An aspartate sits in a loop of dihydrofolate reductase from Phycisphaerae, carrying a negative charge on a surface that also offers other acids, arginines and hydrophobic side chains. This enzyme is the target, and the binder is a nanobody of 115 residues.

Target sequence: MRISLIVAAAENHVIGRDGDLPWHLPADLRYFKNTTMGHPVIMGRRTWESFDGGLPGRRCIVLSRNPQLELEGAATAGSLEEAIQMAGEAEELFIAGGGEIYRIAMEQELADRILLTRIHATVEGDATFSPLDPQVWRCDSRDRRDADDRNEYACSFESWLRS

Starting nanobody: EVQLVESGGGLVQTGDSLRLSCAASGSTSSFGNMAWFRQAPGKQRELVARVFRANITIYADFAKVRFTISRDTAKQTVYLQMSSLRPEDTAVYYCAVDYGAEEYWGQGTQVTVSS

Here is the predicted structure of the unmutated complex.
Amino acid sequence: MRISLIVAAAENHVIGRDGDLPWHLPADLRYFKNTTMGHPVIMGRRTWESFDGGLPGRRCIVLSRNPQLELEGAATAGSLEEAIQMAGEAEELFIAGGGEIYRIAMEQELADRILLTRIHATVEGDATFSPLDPQVWRCDSRDRRDADDRNEYACSFESWLRS
Amino acid sequence: EVQLVESGGGLVQTGDSLRLSCAASGSTSSFGNMAWFRQAPGKQRELVARVFRANITIYADFAKVRFTISRDTAKQTVYLQMSSLRPEDTAVYYCAVDYGAEEYWGQGTQVTVSS
């Protein structure tokens, strides 16, 4: 089973501001949907709430310290370990943030792959994703997409594998 | 390239214990996760157990009580401790590891449990 982080980060490593994305990039949202479709997805509660109406076609597992929390359209888990065990065997398991969840997954070295959308801008924000250590991670692919009338910034869809 | 060598299989009696080992080589970095699978004659290959770097484990329902997976990261080795073996545990046991974008498999070790 492959564990993949899926994250969008600006050049200054910002991933969020006040619980929201600090950009408008429908192309990145479409990439997220297409990539995660049919796979289990682990996320924090703030990230779940940002997907108003849930994530159709994906089995969502939301991390919460509240054992009484019940969510329509998602399972709940008290830890990343519990969430992985609840996901069980799948071809691929995604971790969709937020910043605290990414940090724990990176510290525990759980990810086999990181799907990084690099936003070619510097933006203000209060949540970050640390730069990838080039001694651990190698960029396997990078597909640049220019900004347009619907996408505020240019971005690159990058795939990173352990060296 | 990545190579996997299973050992510890054999013929045992119902109720016996057995420890399988799988040594991985051919890489300078540690593997993401390591697993044991089994395939009985005429059946599909099925997960027995998987262990991740943080010692997070997944077990098949039949294995949860009787089997224990562990890893030795320094030796790049995964173990399967099997207890209270039953005739239905008779299968070829395969080691698997994920490295990069690829999954690698060993040749398998036969476990036969007589009644």

All structures and binding effects here are computed estimates, untested by experiment. Numbering is sequential along each chain, not by an antibody scheme. Mutations are always in the binder, and each mutant is built on and compared with the baseline, the best design so far.

## Mutant 1

Is G to A at position 32 predicted to be enhancing, neutral or detrimental for affinity? G32 lies in CDR1, and its contacts are unknown because the starting design has no reliable placement on the target.

Result: Detrimental. The mutant cannot be placed reliably either, so no contact explains the decline. The baseline stays.

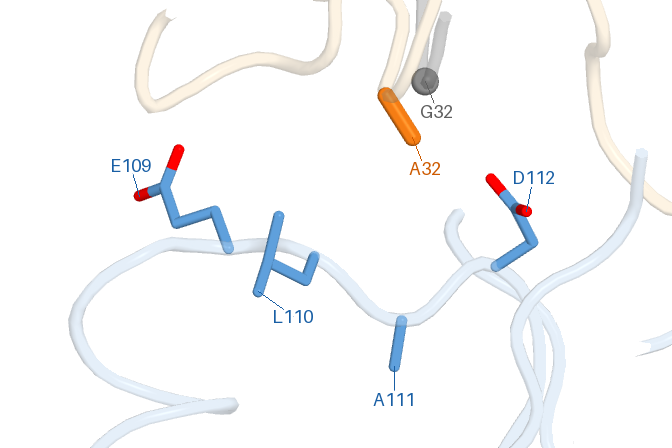
G to A at position 32 near target L110 and D112, with the old side chain gray, the new one orange and target residues blue. The close-ups each come from a single predicted structure, whose polar contacts are dashed; the text counts only contacts that most of the models share.

## Mutant 2

N to Q at position 33: good idea or bad idea for binding? This CDR1 neighbor also has no defined contacts.

Result: Good idea; predicted affinity rises. A credible pose appears, with Q33 hydrogen bonding to target D112 and the backbone of target M1. Glutamine is one methylene longer than asparagine, which probably lets its amide reach both. Q33 joins the baseline.

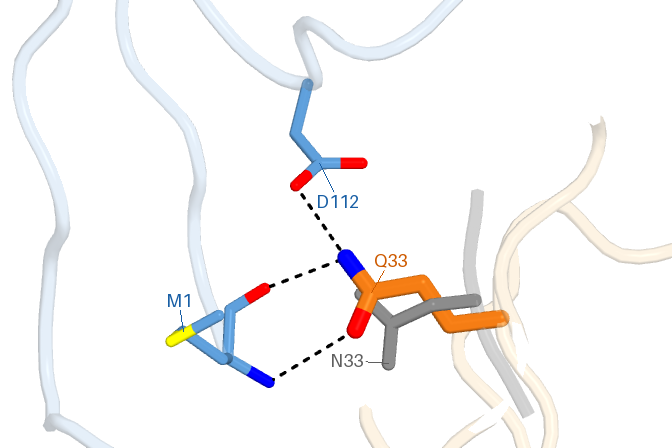
N to Q at position 33, with target M1 and D112.

## Mutant 3

Is the predicted effect of G to T at position 32 positive, negative or null? In the baseline, G32 makes no consistent contact with the target.

Result: Strongly positive. T32 hydrogen bonds to target D112 and rests against target R162, while binder Q33 settles against target M1. Threonine's hydroxyl, which glycine and alanine lack, plausibly helps secure the pose at this stage. T32 is carried forward.

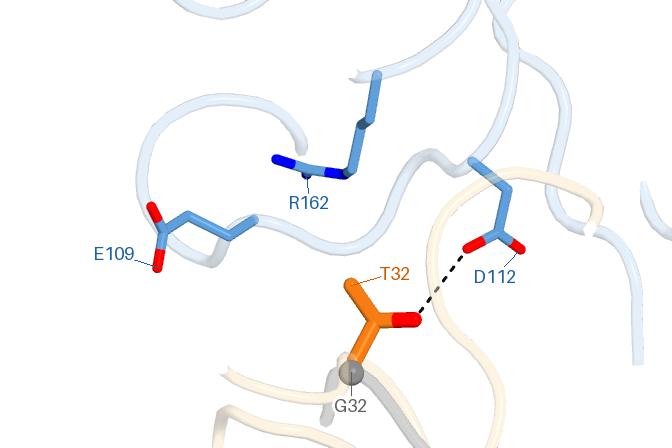
G to T at position 32, with target E109, D112 and R162.

## Mutant 4

How would you classify T to R at position 32 plus Q to R at position 33? Both binder residues hydrogen bond to target D112; T32 also touches target R162, and Q33 touches and hydrogen bonds to target M1.

Result: Detrimental to predicted affinity. Both arginines form salt bridges with D112, but R32 also puts positive charge beside R162. Binder R50 and F52 lose contact with M1, and F52 leaves target I84. Repulsion and bulk may outweigh the salt bridges, though neither mutation is tested alone. The pair is dropped.

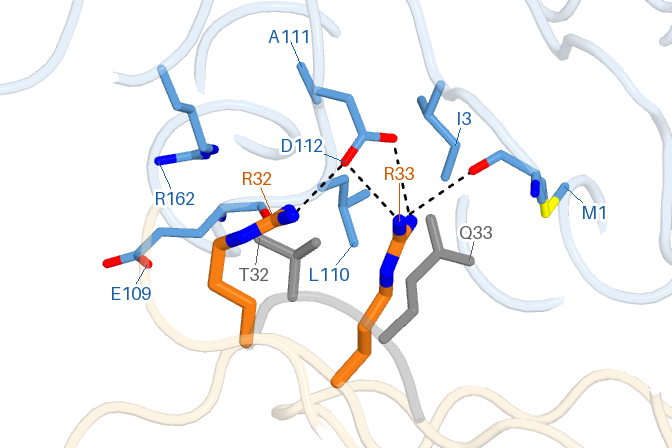
T to R at position 32 and Q to R at position 33, with target M1, E109, D112 and R162.

## Mutant 5

Is I to L at position 56 a good or bad idea? I56, in CDR2, lies against target E81, I84 and L110.

Result: Bad idea; predicted binding drops sharply. L56 keeps E81 and L110 but misses I84, and binder Q33, R50 and F52 lose their packing with target M1, despite new contacts elsewhere. Moving the side chain's branch point seems to unsettle the fit in this baseline, which keeps I56.

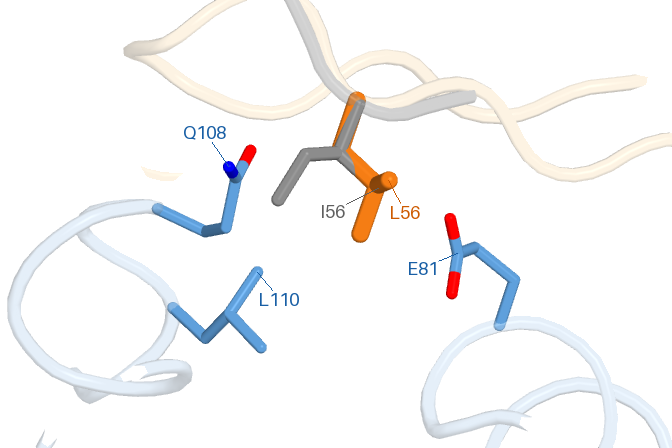
I to L at position 56, with the old binder overlaid on the new pose beside target E81, Q108 and L110.

## Mutant 6

Positive, negative or null: F to W at position 52 with D to N at position 98? F52, in CDR2, covers target M1, I3, I84 and L110. D98, in CDR3, hydrogen bonds to the M1 backbone.

Result: Positive for predicted affinity. W52 meets the same hydrophobic residues, N98 only grazes M1, and binder R53 is no longer close to the like charge of target R162. A larger ring may fill the patch better, or removing an acid near target D112 may help; the effects cannot be separated. Both mutations enter the baseline.

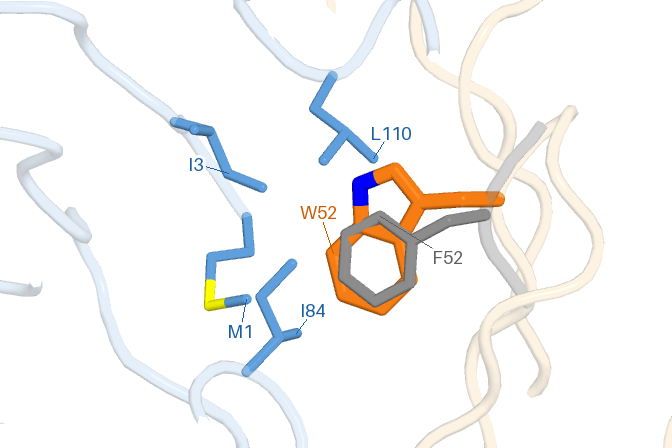
F to W at position 52, with target M1, I3, I84 and L110.

## Mutant 7

Would I to F at position 58 with N to S at position 98 enhance affinity, harm it or leave it alone? I58, in CDR2, contacts target I84, Q85, G88 and E89, while N98 brushes target M1.

Result: Predicted affinity suffers. F58 loses I84, and S98 has no lasting contact. Binder R50 gives up its salt bridge to E89, and binder W52 leaves target L110. The ring may fit poorly, or serine may be too short. Neither is kept.

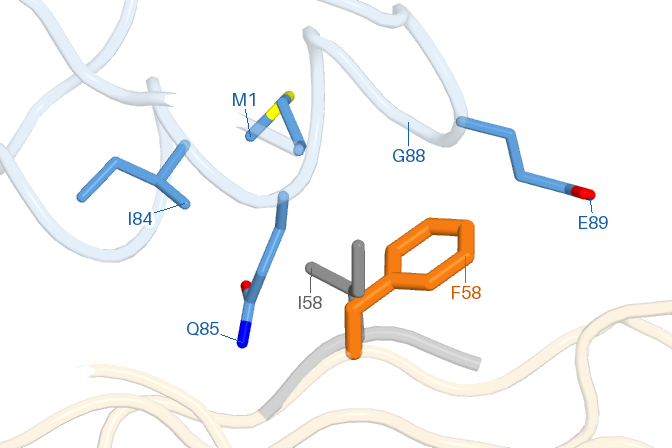
I to F at position 58, with target I84, Q85, G88 and E89.

## Mutant 8

Good idea or bad: R to Y at position 50 with Y to R at position 99? R50, in CDR2, touches target M1 and forms a salt bridge with target E89. Y99, in CDR3, leans on target R162 and S163 and hydrogen bonds to the S163 backbone.

Result: Bad idea, with a large fall in predicted binding. Y50 gains a hydrogen bond to the M1 backbone but cannot replace the salt bridge. R99 only touches S163, and binder Q33 loses its bond to target D112. Losing the charge pair and bringing an arginine toward R162 could each contribute. The baseline stands.

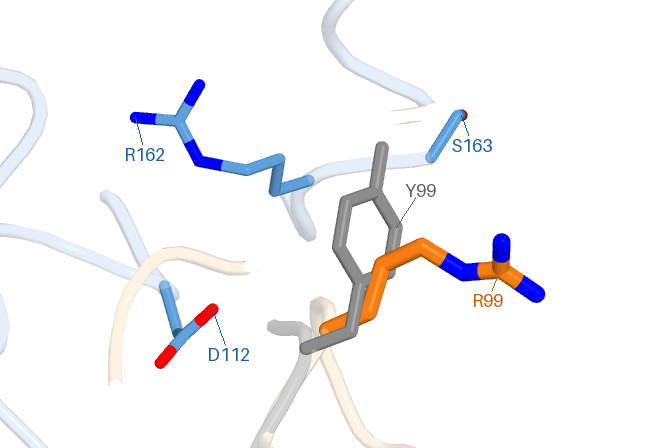
Y to R at position 99, with target D112, R162 and S163.

## Mutant 9

Is the effect of Q to E at position 33 with A to H at position 54 positive, negative or null? Q33 hydrogen bonds to target D112 and the target M1 backbone; A54, in CDR2, sits against target Q108.

Result: Strongly negative in the prediction, and the binder no longer has a reliable pose. Glutamate would replace a hydrogen bond donor with a negative charge facing D112, while histidine may crowd Q108. Either could be responsible, and both are discarded.

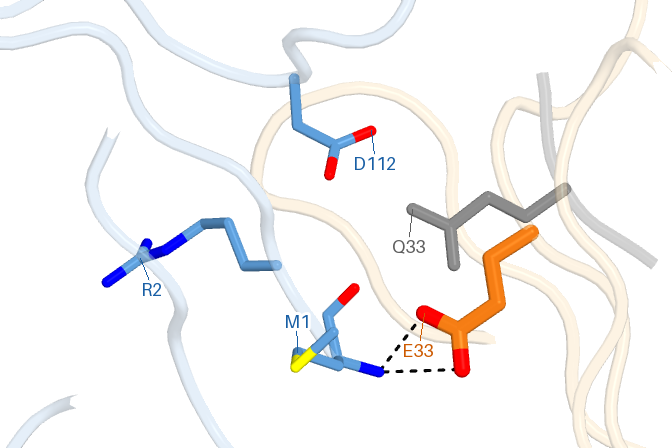
Q to E at position 33, with target M1, R2 and D112.

## Mutant 10

Enhancing, neutral or detrimental: G to E at position 100? G100, in CDR3, has only glancing contact with target D112 and R162.

Result: Neutral for predicted affinity. E100 forms a salt bridge with target R138, but binder I56 slips from target I84 and binder I58 from target G88. Those losses, or the cost of stripping water from the charges, may cancel the gain. The baseline keeps G100.

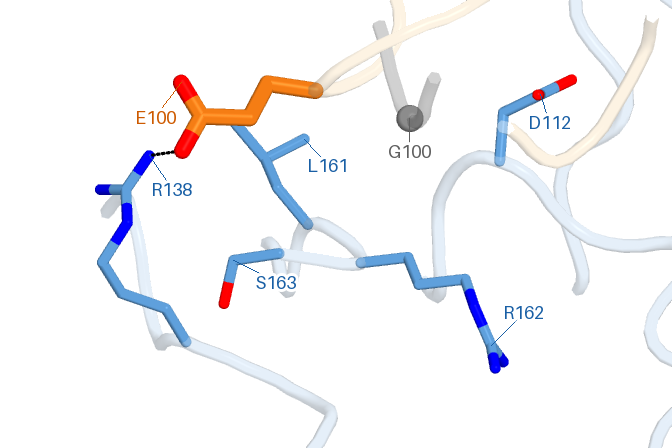
G to E at position 100, with target D112, R138 and R162.

## Mutant 11

Is it a good idea to combine N to G at position 55, I to L at position 56 and G to E at position 100? N55, in CDR2, has no regular target contact. I56 touches target E81, I84 and L110, and G100 skims target D112 and R162.

Result: Good idea; predicted affinity rises and the pose shifts. L56 again misses I84, E100 again pairs with target R138, and G55 stays clear of the target. Binder W52 leaves target M1 but gains a hydrogen bond to the L110 backbone, and framework residue F37 meets target E89.

Singly, on their respective baselines, L56 is very costly and E100 is neutral. Glycine may let CDR2 bend to accommodate leucine, but it is never tested alone. All three mutations are carried forward.

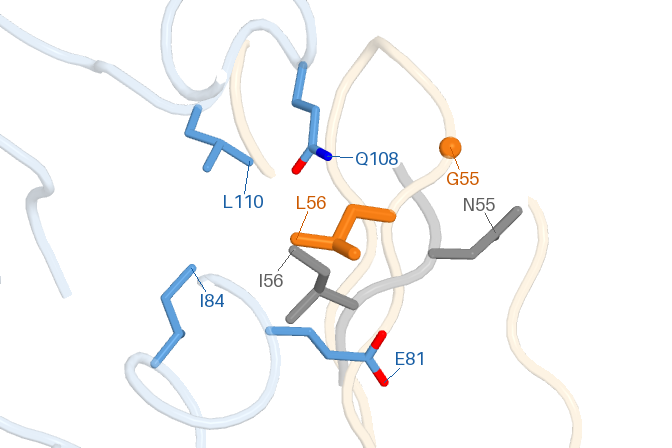
N to G at position 55 and I to L at position 56, with target E81, I84, Q108 and L110.

## Mutant 12

Does E to D at position 103 have a positive, negative or null effect? E103, in CDR3, hydrogen bonds to the backbone of target M1.

Result: Negative for predicted binding. D103 keeps that bond, but binder N98 loses its hydrogen bond to target D112, as does binder W52 to the target L110 backbone. The shorter side chain may tug the binder out of position to reach M1. E103 stays.

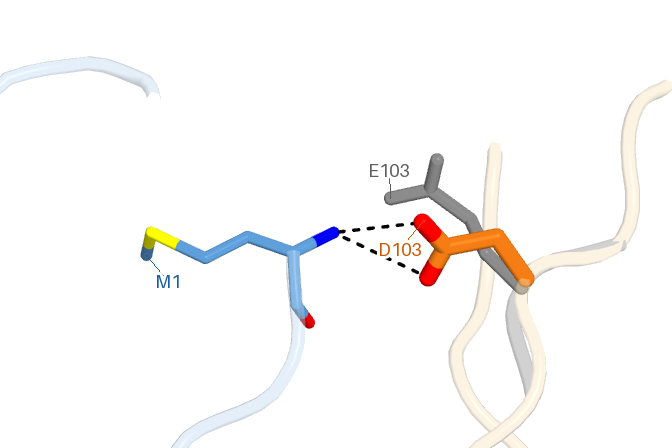
E to D at position 103, with target M1.

## Mutant 13

How should N to I at position 98 be classified? In the current pose, N98 touches target D112 and hydrogen bonds to both it and the target M1 backbone.

Result: Detrimental to predicted affinity. I98 nestles against target M1, R2 and D112, but its side chain cannot hydrogen bond. Binder T32 also loses its bond to D112, and binder W52 its bond to target L110. Covering a charged group with hydrocarbon is probably costly. N98 is retained.

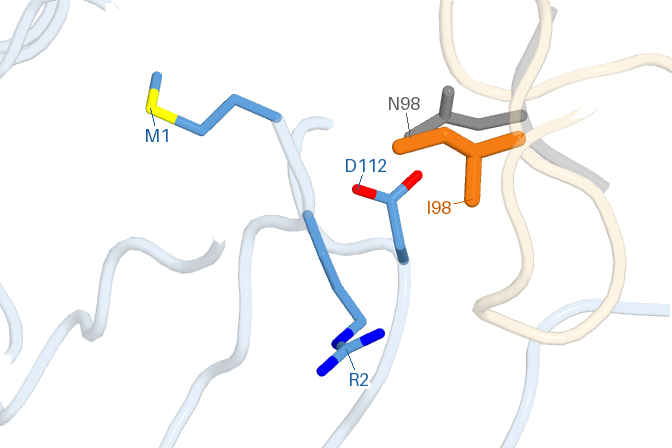
N to I at position 98, with target M1, R2 and D112.

## Mutant 14

T to G at position 32 with W to F at position 52: good idea or bad? T32 hydrogen bonds to target D112 and touches target R162. W52 contacts target I3, I84 and L110 and hydrogen bonds to the L110 backbone.

Result: Neither, really; predicted binding holds steady. G32 has no dependable contact, and F52 keeps only I3 and L110, while binder I58 gains target Q85. The contacts do not explain this tolerance, though the remaining interface may now hold the pose without threonine's help. The baseline keeps T32 and W52.

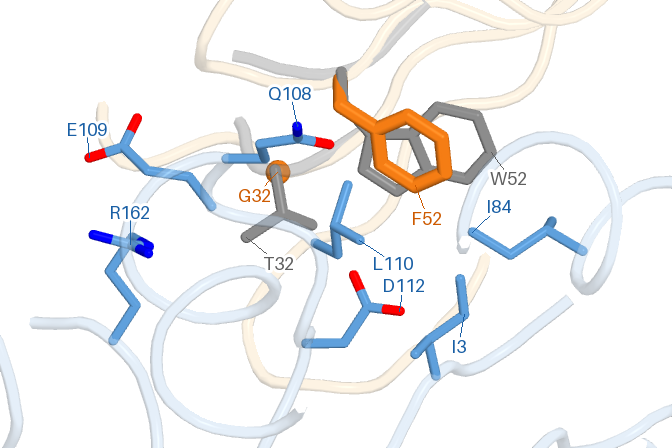
T to G at position 32 and W to F at position 52, with target I3, I84, L110, D112 and R162.

## Mutant 15

Is A to Y at position 101 positive, negative or null? A101, in CDR3, fits against target R2 and D112, and its backbone hydrogen bonds to R2.

Result: Negative for predicted affinity. Y101 instead hydrogen bonds to target D140 and lies against it and target L161, while binder N98 loses hold of D112. The ring is probably too large for alanine's place and displaces the loop. A101 remains.

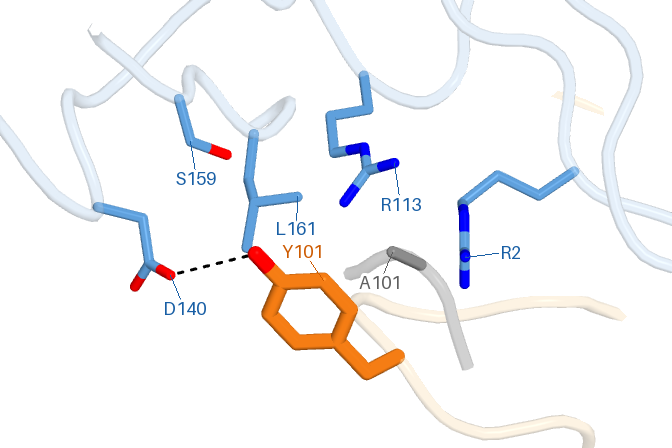
A to Y at position 101, with the old binder overlaid on the new pose beside target R2, D140 and L161.

## What does this target want?

Mutant 11 is the best design overall, predicted to bind far better than the start and with a confidently modeled interface. It carries the changes to T32, Q33, W52, G55, L56, N98 and E100.

Final nanobody: EVQLVESGGGLVQTGDSLRLSCAASGSTSSFTQMAWFRQAPGKQRELVARVWRAGLTIYADFAKVRFTISRDTAKQTVYLQMSSLRPEDTAVYYCAVNYEAEEYWGQGTQVTVSS

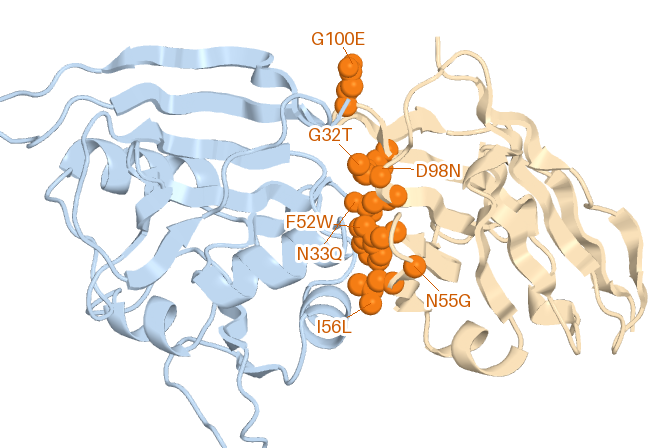
The whole final complex, with the target pale blue, the binder pale orange and side chains that differ from the start as orange spheres.

The predictions favor neutral hydrogen bond donors around target D112 and the M1 backbone. Binder Q33 establishes the pose, N98 shares its partners, and T32 helps greatly early on but appears dispensable later. Nearby, they favor the reach of binder E103 and the small size of A101.

The hydrophobic patch of target I3, I84 and L110 suits an aromatic residue at binder position 52, flanked by aliphatic ones at 56 and 58. Leucine at 56 is favored only in the company of G55 and E100. Around the edge, binder R50, R53 and E100 pair with target E89, E109 and R138 respectively, although the last pairing brings no predicted gain alone.

The predictions disfavor isoleucine at binder position 98, a shorter acid at 103 and a bulky ring at 101. With less certainty, since these come from paired mutations, they also argue against charges at 32 and 33, arginines aimed toward target R162, a ring at 58 and giving up R50. Above all, they favor preserving the network around target D112 and the hydrophobic patch over adding a contact at its expense.